# Shaping a minibinder against a plant sulfhydryl oxidase

The target is a sulfhydryl oxidase from a flowering plant, an enzyme that forms disulfide bonds. Its site combines an extended strand with an arginine-rich patch of helices and loops.

Target sequence: MSENPLEAILKATESLSRCVQTHLSRLFPAPQDHHHHRSSPPLLFVSSKPSALPQSTDATSPMKEKSAIPLTKEELGRATWTLLHTIAAQFPDHPTRQQKRDVKELMVILSRLYPCKECADHFKEILKANPVQAGSQAEFSQWLCHVHNVVNRSLGKLTFPCNRVNARWGKLDCKDRACDLQGTTGFNNQP

Starting minibinder, 83 residues long: MMEKIERIFEMMENFEEVIIMVWDELMLIKARVPQGEEVEEYVDIDEVKEFLEEEFGAEVHIDIFTAGGSNQIEYDVFFPEEN

Modelled complex:
């Protein structure tokens, strides 16, 4: 159920709005939700060697003409951590009781369904030793980072600094914050 | 900054493609090797890590992984949270 042609209008005005927003931002400050994401685009630098064969023109060729390529445990783990950290980045500062229950249940279900039994059993033990903490976005993000480092250490990988978790994993880049989860905004929603 | 970026590309010159993305708090460096080859044959991993730590004053996290039979390396370079 597309919400009327508003998206088409928003897309057309987005180009004009970028130009206007640049000029207007000199007149008054931009909205100041600094914690919500690192949405400024990165500076991008690419070094590519010329290829002797025309193979690099399309590294995104569809793989559907071939049988599916099996994921490795490492690939699955990386995708899973990316998903979980993105969920944590999107988690509300003041989650509802149901949102807190949902993320706790998600972790438990993940420990039962993860399609690597050794990995799943290990995660169950980690959850027993480290109960999910989901009282706020910051608390859940920190908990998840700690658990991620427990896994990294068990794999002989370096741990990374959890005080930098928000720098490493931000919210999805969605126009008009369309992908944000709403938490409570009532009487407990205060700075 | 461009001089340091060029030095990174020089140290990683054996890769066919190196991508560097820079934000205020973080730099990500990504590269992969052809199928069946190992990252260690393309770069001295520790040498790059030490350069990044020294030149940017950074904490560095390294991840090496395989995707689709192709080994990849990522450096997460966390710039100091400056006073």
């Amino acid at each position: 159920m597309s919400e009327n042609p508003l998206e088409a209008i928003l897309k057309a005005t987005e180009s004009l709005s970028r130009c206007v927003q640049t000029h207007l931002s000199r007149l008054f400050p931009a909205p100041q939700d600094h914690h919500h994401h690192r949405s400024s685009p990165p500076l991008l630098f690419v070094s590519s060697k010329p290829s002797a064969l025309p193979q690099s023109t399309d590294a995104t060729s569809p793989m559907k003409e071939k049988s599916a390529i099996p994921l490795t445990k490492e690939e699955l783990g990386r995708a899973t951590w990316t998903l979980l950290h993105t969920i944590a980045a999107q988690f509300p500062d003041h989650p509802t009781r149901q949102q807190k229950r949902d993320v706790k249940e998600l972790m438990v279900i993940l420990s039962r369904l993860y399609p690597c039994k050794e990995c799943a059993d290990h995660f169950k033990e980690i959850l027993k030793a480290n109960p999910v903490q989901a009282g706020s976005q910051a608390e859940f993000s920190q908990w998840l980072c700690h658990v991620h480092n427990v896994v990294n250490r068990s794999l002989g990988k370096l741990t990374f600094p959890c005080n930098r978790v928000n720098a490493r994993w931000g919210k999805l880049d969605c126009k008009d914050r369309a992908c944000d989860l709403q938490g409570t905004t009532g009487f407990n929603n205060q700075p | 900054m461009m001089e340091k970026i060029e030095r990174i590309f020089e140290m990683m010159e054996n890769f066919e493609e190196v991508i560097i993305m820079v934000w205020d708090e973080l730099m990500l460096i990504k590269a992969r090797v052809p199928q069946g080859e190992e990252v260690e044959e393309y770069v001295d991993i520790d040498e790059v890590k030490e350069f990044l730590e020294e030149e940017f004053g950074a904490e560095v996290h390294i991840d090496i992984f395989t995707a689709g039979g192709s080994n990849q390396i990522e450096y997460d370079v966390f710039f100091p949270e400056e006073n």

All structures and outcomes here are computed rather than measured, so real binding may differ. Each mutant is made from, and compared with, the working design, the best one so far.

## Around the first strand

What does D24N+R32F do in the binder's second strand and the loop before it? Binding is predicted to stay about the same. Neither position holds a steady contact with the target before or after, and the starting sequence remains the working design.

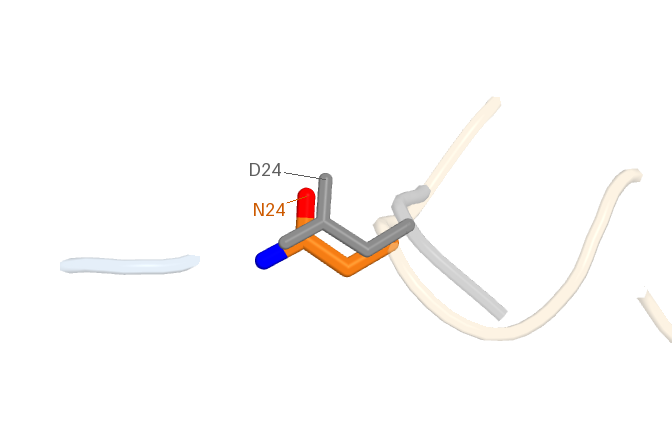
D24N, with the old side chain gray and the new one orange; target residues, blue in close-ups, are too distant to appear. Throughout, dashed lines are the polar contacts of just the one model drawn; the description keeps to bonds found in a majority of the models.

How does E17A+G68K, in the first strand and a later loop, fare? It is predicted to impair binding and is dropped. Binder E17 hydrogen-bonds to target S48, and the G68 backbone to target E75. The mutant cannot be placed reliably; losing either a polar side chain or glycine's flexibility could be responsible.

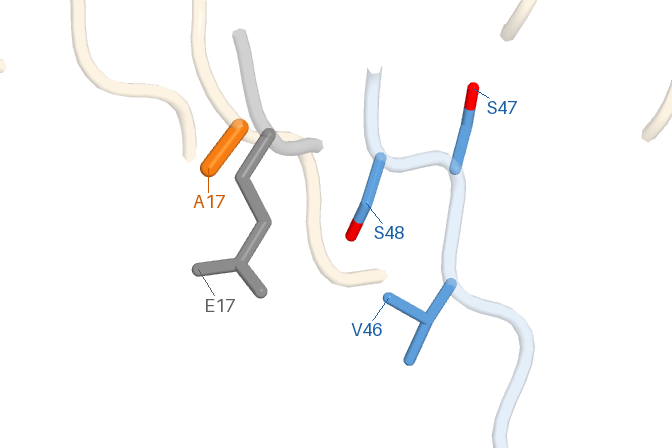
E17A laid onto the working design's pose, beside target V46, S47 and S48.

What follows from shortening an acidic loop residue with E25D? Predicted binding hardly moves, so E25 stays. Aspartate keeps the backbone hydrogen bond to target R164 and adds a contact with target A167, to no evident benefit.

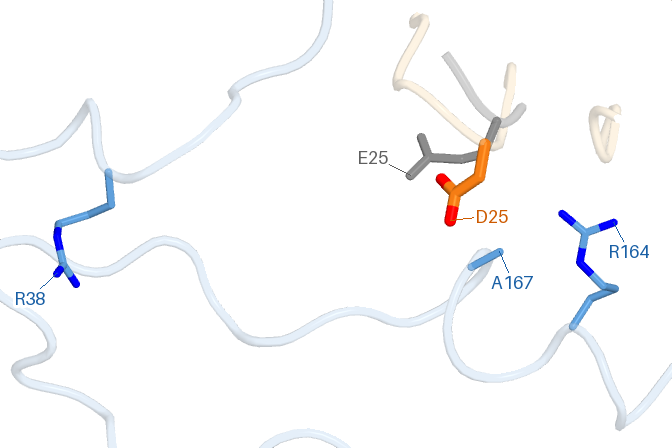
E25D with target R38, R164 and A167.

What happens when I19R+L28Y enlarges side chains on the first two strands? Little change in binding is predicted, and the pair is not kept. Binder residue 19 moves from target V46 to F45, while Y28 only grazes target R168, where leucine packed. The binder shifts, gaining contacts with target S48 but losing others with F45 and K49, changes that may cancel.

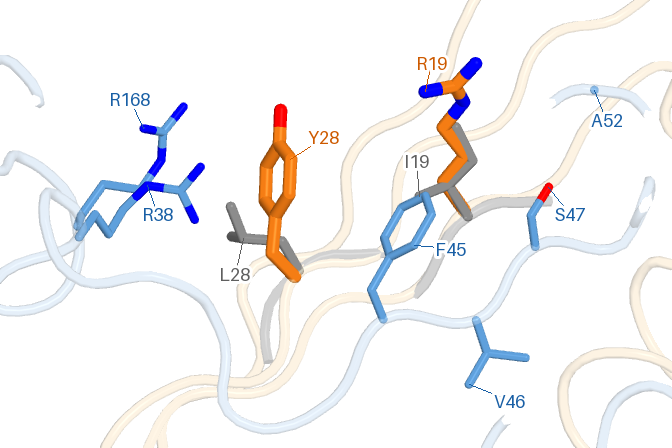
I19R+L28Y overlaid in the new pose, near target F45, V46 and R168.

How does F15M+E17R, around the start of the first strand, compare? It is predicted to leave binding much as it was, and is set aside. Either residue at binder position 15 just brushes target K49. R17 gives up the hydrogen bond to target S48, while binder H61 and F65 gain contacts with target L158 and E74, respectively.

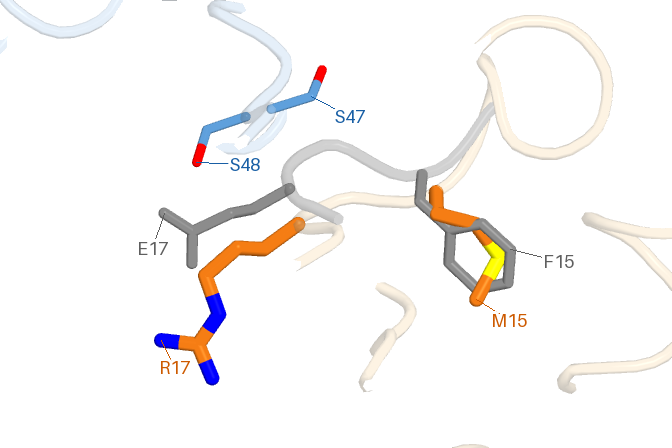
F15M+E17R overlaid in the new pose, with target S47 and S48.

What if E16W+E81Y replaces two glutamates with aromatics? The pair is predicted to impair binding severely and is discarded. In the first strand, binder E16 pairs its backbone with target K49; near the chain's end, E81 forms a salt bridge with target R164. Tyrosine cannot supply that charge, a possible cause, though the mutant's placement is uncertain.

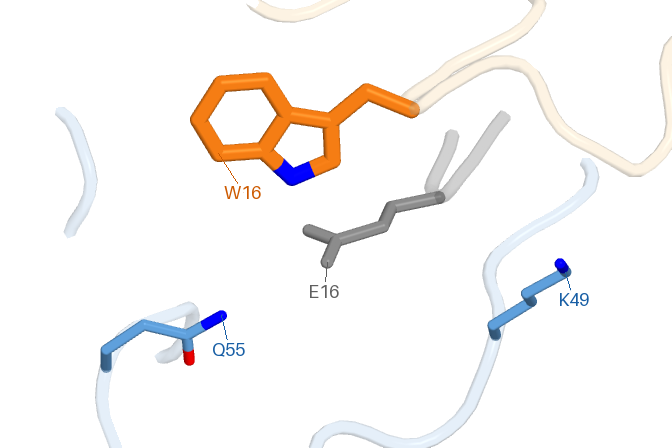
E16W laid onto the working design's pose, near target K49 and Q55.

What does F15A+E17Q do where the first strand begins? This mutant is predicted to improve binding and becomes the working design. Q17 keeps the hydrogen bond to target S48 without a charge, A15 still skims target K49, and binder H61 gains contact with target L158. The contacts do not single out either mutation.

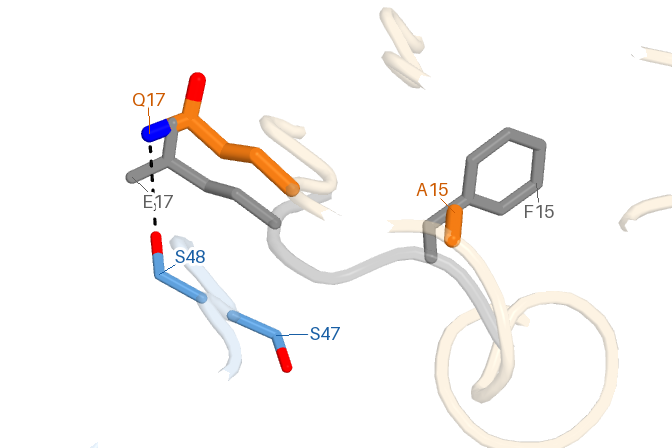
F15A+E17Q overlaid in the new pose, with target S47 and S48.

How does F9L+Q17R, in the first helix and strand, turn out? A large loss of binding is predicted, with no dependable pose, so it is dropped. Binder F9 rests against target F45, V46 and S47, and Q17 bonds to target S48. Arginine at 17 was tolerated in another background, which suggests, without proving, that losing the broad aromatic ring matters more.

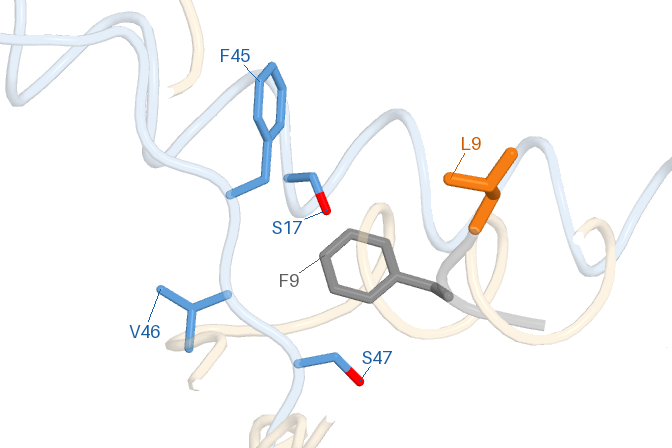
F9L laid onto the working design's pose, beside target F45, V46 and S47.

## The binder's sheet and the target's arginines

What comes of I20Q+E74K, on the first and fourth strands? It is predicted to impair binding greatly and is rejected. Binder I20 meets target F45 through both backbone and side chain, while binder E74 forms salt bridges with target R78 and R168. No reliable pose emerges; polarity against the ring or repulsion from the arginines could each explain that.

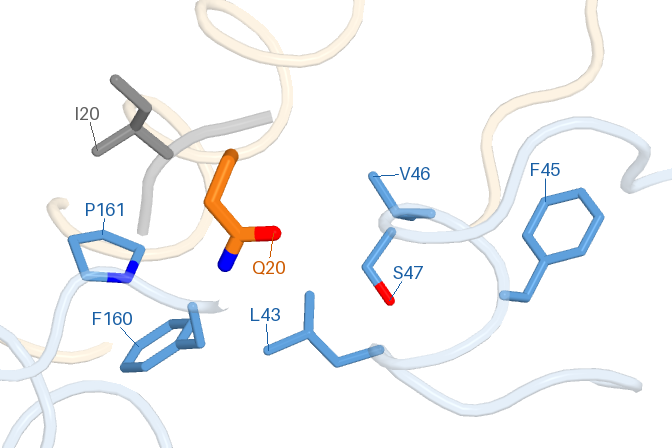
I20Q with target L43, F45, F160 and P161.

What is the effect of L26I+L28I on the second strand? The swap is predicted to improve binding and is carried forward. Binder L26 lay against target R168 and L28 by now only grazed it; both isoleucines rest on it, and I26 also reaches target A167. Isoleucine's branching suits strands and may aid this fit, although binder E13 loses a backbone hydrogen bond to target K49.

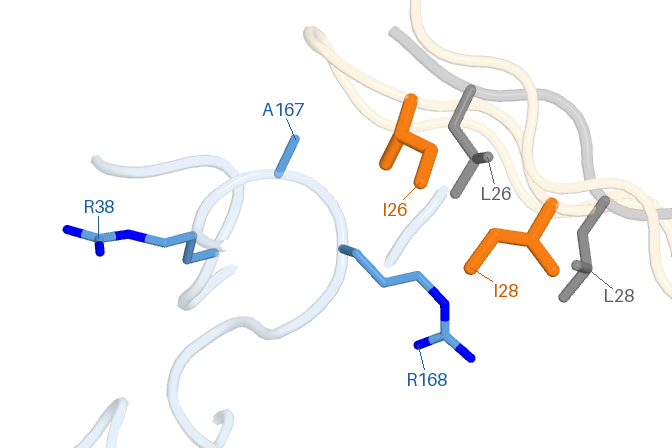
L26I+L28I with target R38, A167 and R168.

How does V18Y+E25L, in the first strand and following loop, fare? Predicted binding falls sharply, and neither mutation is kept. Binder V18 pairs its backbone with target S47, while E25 has a backbone hydrogen bond to target R164 and touches A167. The new contacts are uncertain, but tyrosine may crowd the paired strands, or leucine may suit the basic surroundings poorly.

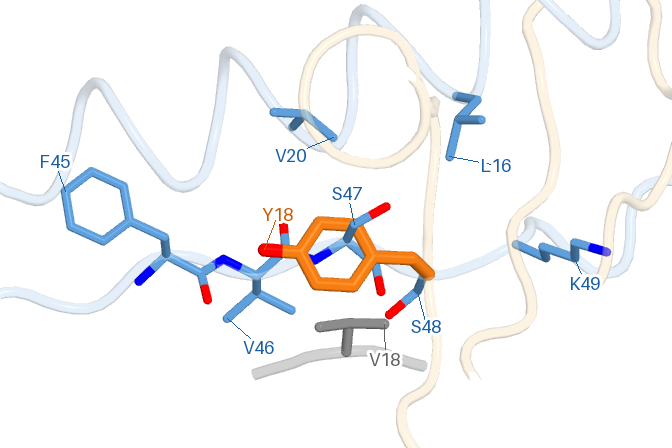
V18Y laid onto the working design's pose, near target V46, S47 and S48.

What about I26M+F78I, on the second and fourth strands? This mutant is predicted to impair binding heavily and is discarded. Binder I26 contacts target A167 and R168, and F78 spans those two plus F160, P161 and R164. With no trustworthy pose for the mutant, one can only infer that shape matters here as well as hydrophobicity.

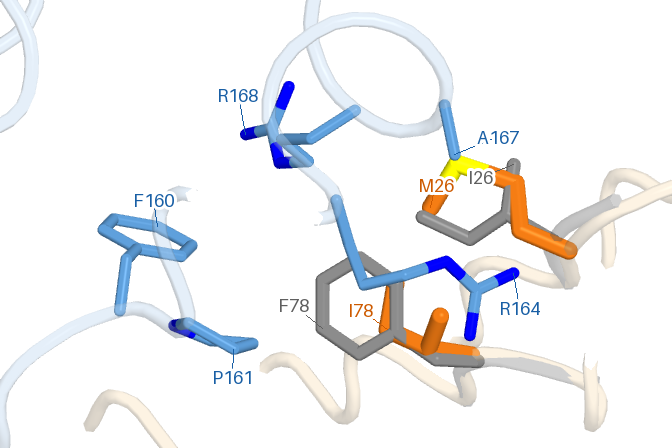
I26M+F78I laid onto the working design's pose, with target F160, P161, R164, A167 and R168.

## Around the third strand

What does Q17N+E59Q do on the first and third strands? Binding is predicted to hold roughly steady, and the working design stands. The shorter N17 bonds to target S51 instead of S48, and binder N14 and E16 lose backbone hydrogen bonds to target K49. Q59 lies against target P161 just as glutamate did.

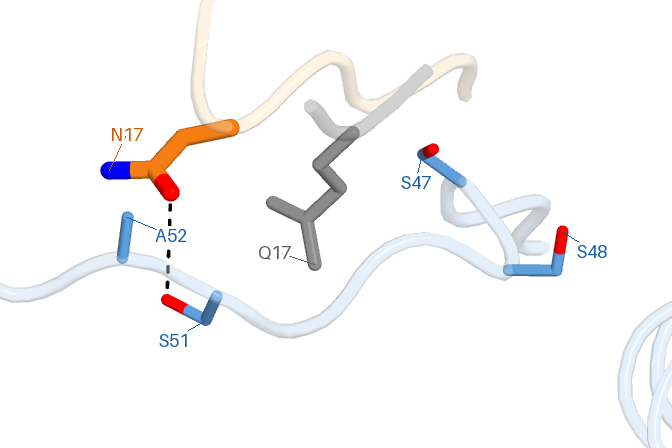
Q17N with target S47, S48, S51 and A52.

What happens when H61Y changes a ring on the third strand? The mutation is predicted to improve binding and joins the working design. Histidine contacted target L158 and F160 and hydrogen-bonded to the L158 backbone. Tyrosine keeps all that, extends to target T159 and P161, and hydrogen-bonds to target N152. Its longer, hydroxyl-tipped ring seems to fit this loop more fully.

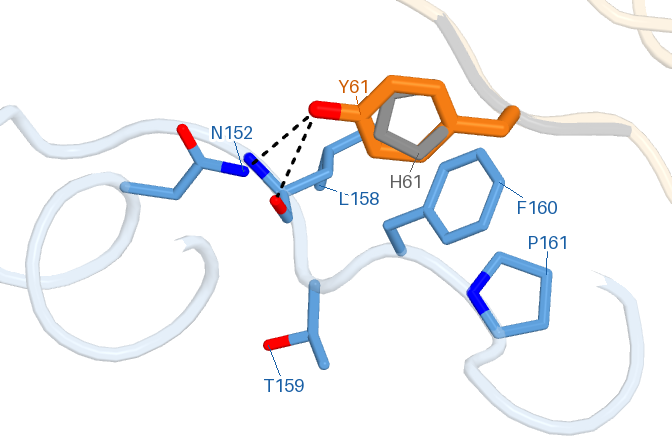
H61Y overlaid in the new pose, with target N152, L158, T159, F160 and P161.

How does I19M+F65S, on the first and third strands, compare? Much weaker binding is predicted, so it is dropped. Binder residue 19 shifts from target V46 to L44. F65 lay against target E74 and R78; now S65 and the T66 backbone hydrogen-bond to R78. However, binder D63 and E74 lose their salt bridges to that arginine, and T66 its bond to target E74, probably a poor trade.

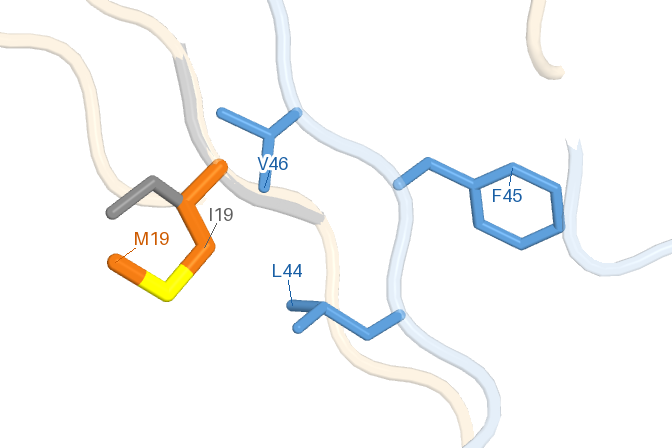
I19M overlaid in the new pose, with target L44, F45 and V46.

What follows from E55W, in the second helix? It is predicted to impair binding severely and is not kept. Binder E55 has no lasting target contact and the mutant cannot be placed with confidence, so the contacts do not explain the result.

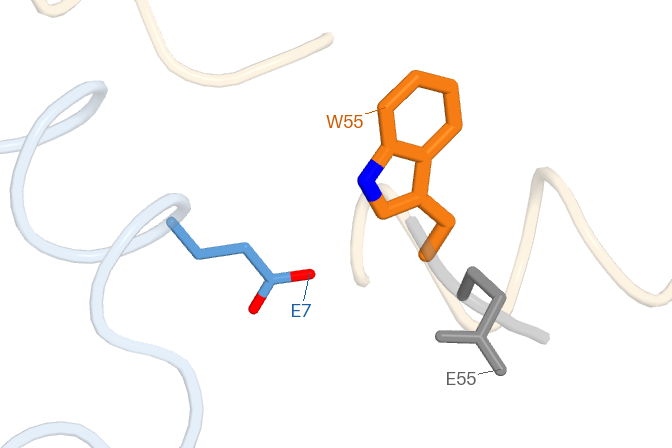
E55W laid onto the working design's pose, near target E7.

What does E59M do on the third strand? Predicted binding drops steeply, the pose becomes uncertain, and E59 stays. Binder E59 sits against target P161. Since glutamine was tolerated here alongside Q17N, the position may need polarity more than charge.

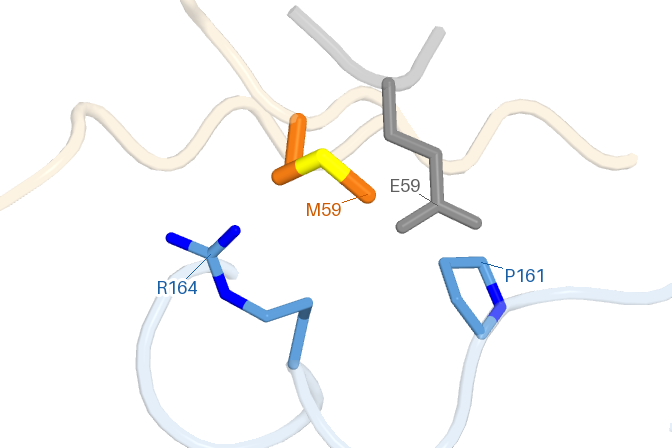
E59M laid onto the working design's pose, with target P161 and R164.

## The whole interface

The best design carries F15A+E17Q+L26I+L28I+H61Y. It is predicted to bind far better than the start, with a confidently modelled interface.

Final sequence: MMEKIERIFEMMENAEQVIIMVWDEIMIIKARVPQGEEVEEYVDIDEVKEFLEEEFGAEVYIDIFTAGGSNQIEYDVFFPEEN

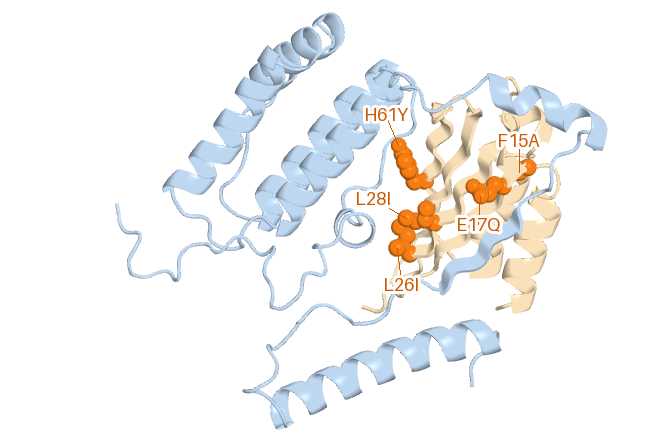
The final complex, with the target pale blue, the binder pale orange and the mutated side chains as orange spheres.

The predictions favor a first strand whose residues 16, 18, 20 and 22 pair backbones with the target's strand, while binder F9, I20 and their hydrophobic neighbors cover target F45. Alanine at binder position 15 with glutamine at 17 suits this edge.

Across the sheet, they favor binder isoleucines at 26 and 28 against target R168, tyrosine at 61 against target L158 to P161, and aromatic rings at 65 and 78. Acidic binder residues D63, E74, D76 and E81 complement target R78, K157, R164 and R168, and binder position 59 is best left polar.

They disfavor E55W and E59M individually. On the less certain evidence of paired mutations, they also argue against shrinking the binder's F9, F65 or F78, removing the acids that meet the target's arginines, or placing bulky rings at binder positions 16 and 18.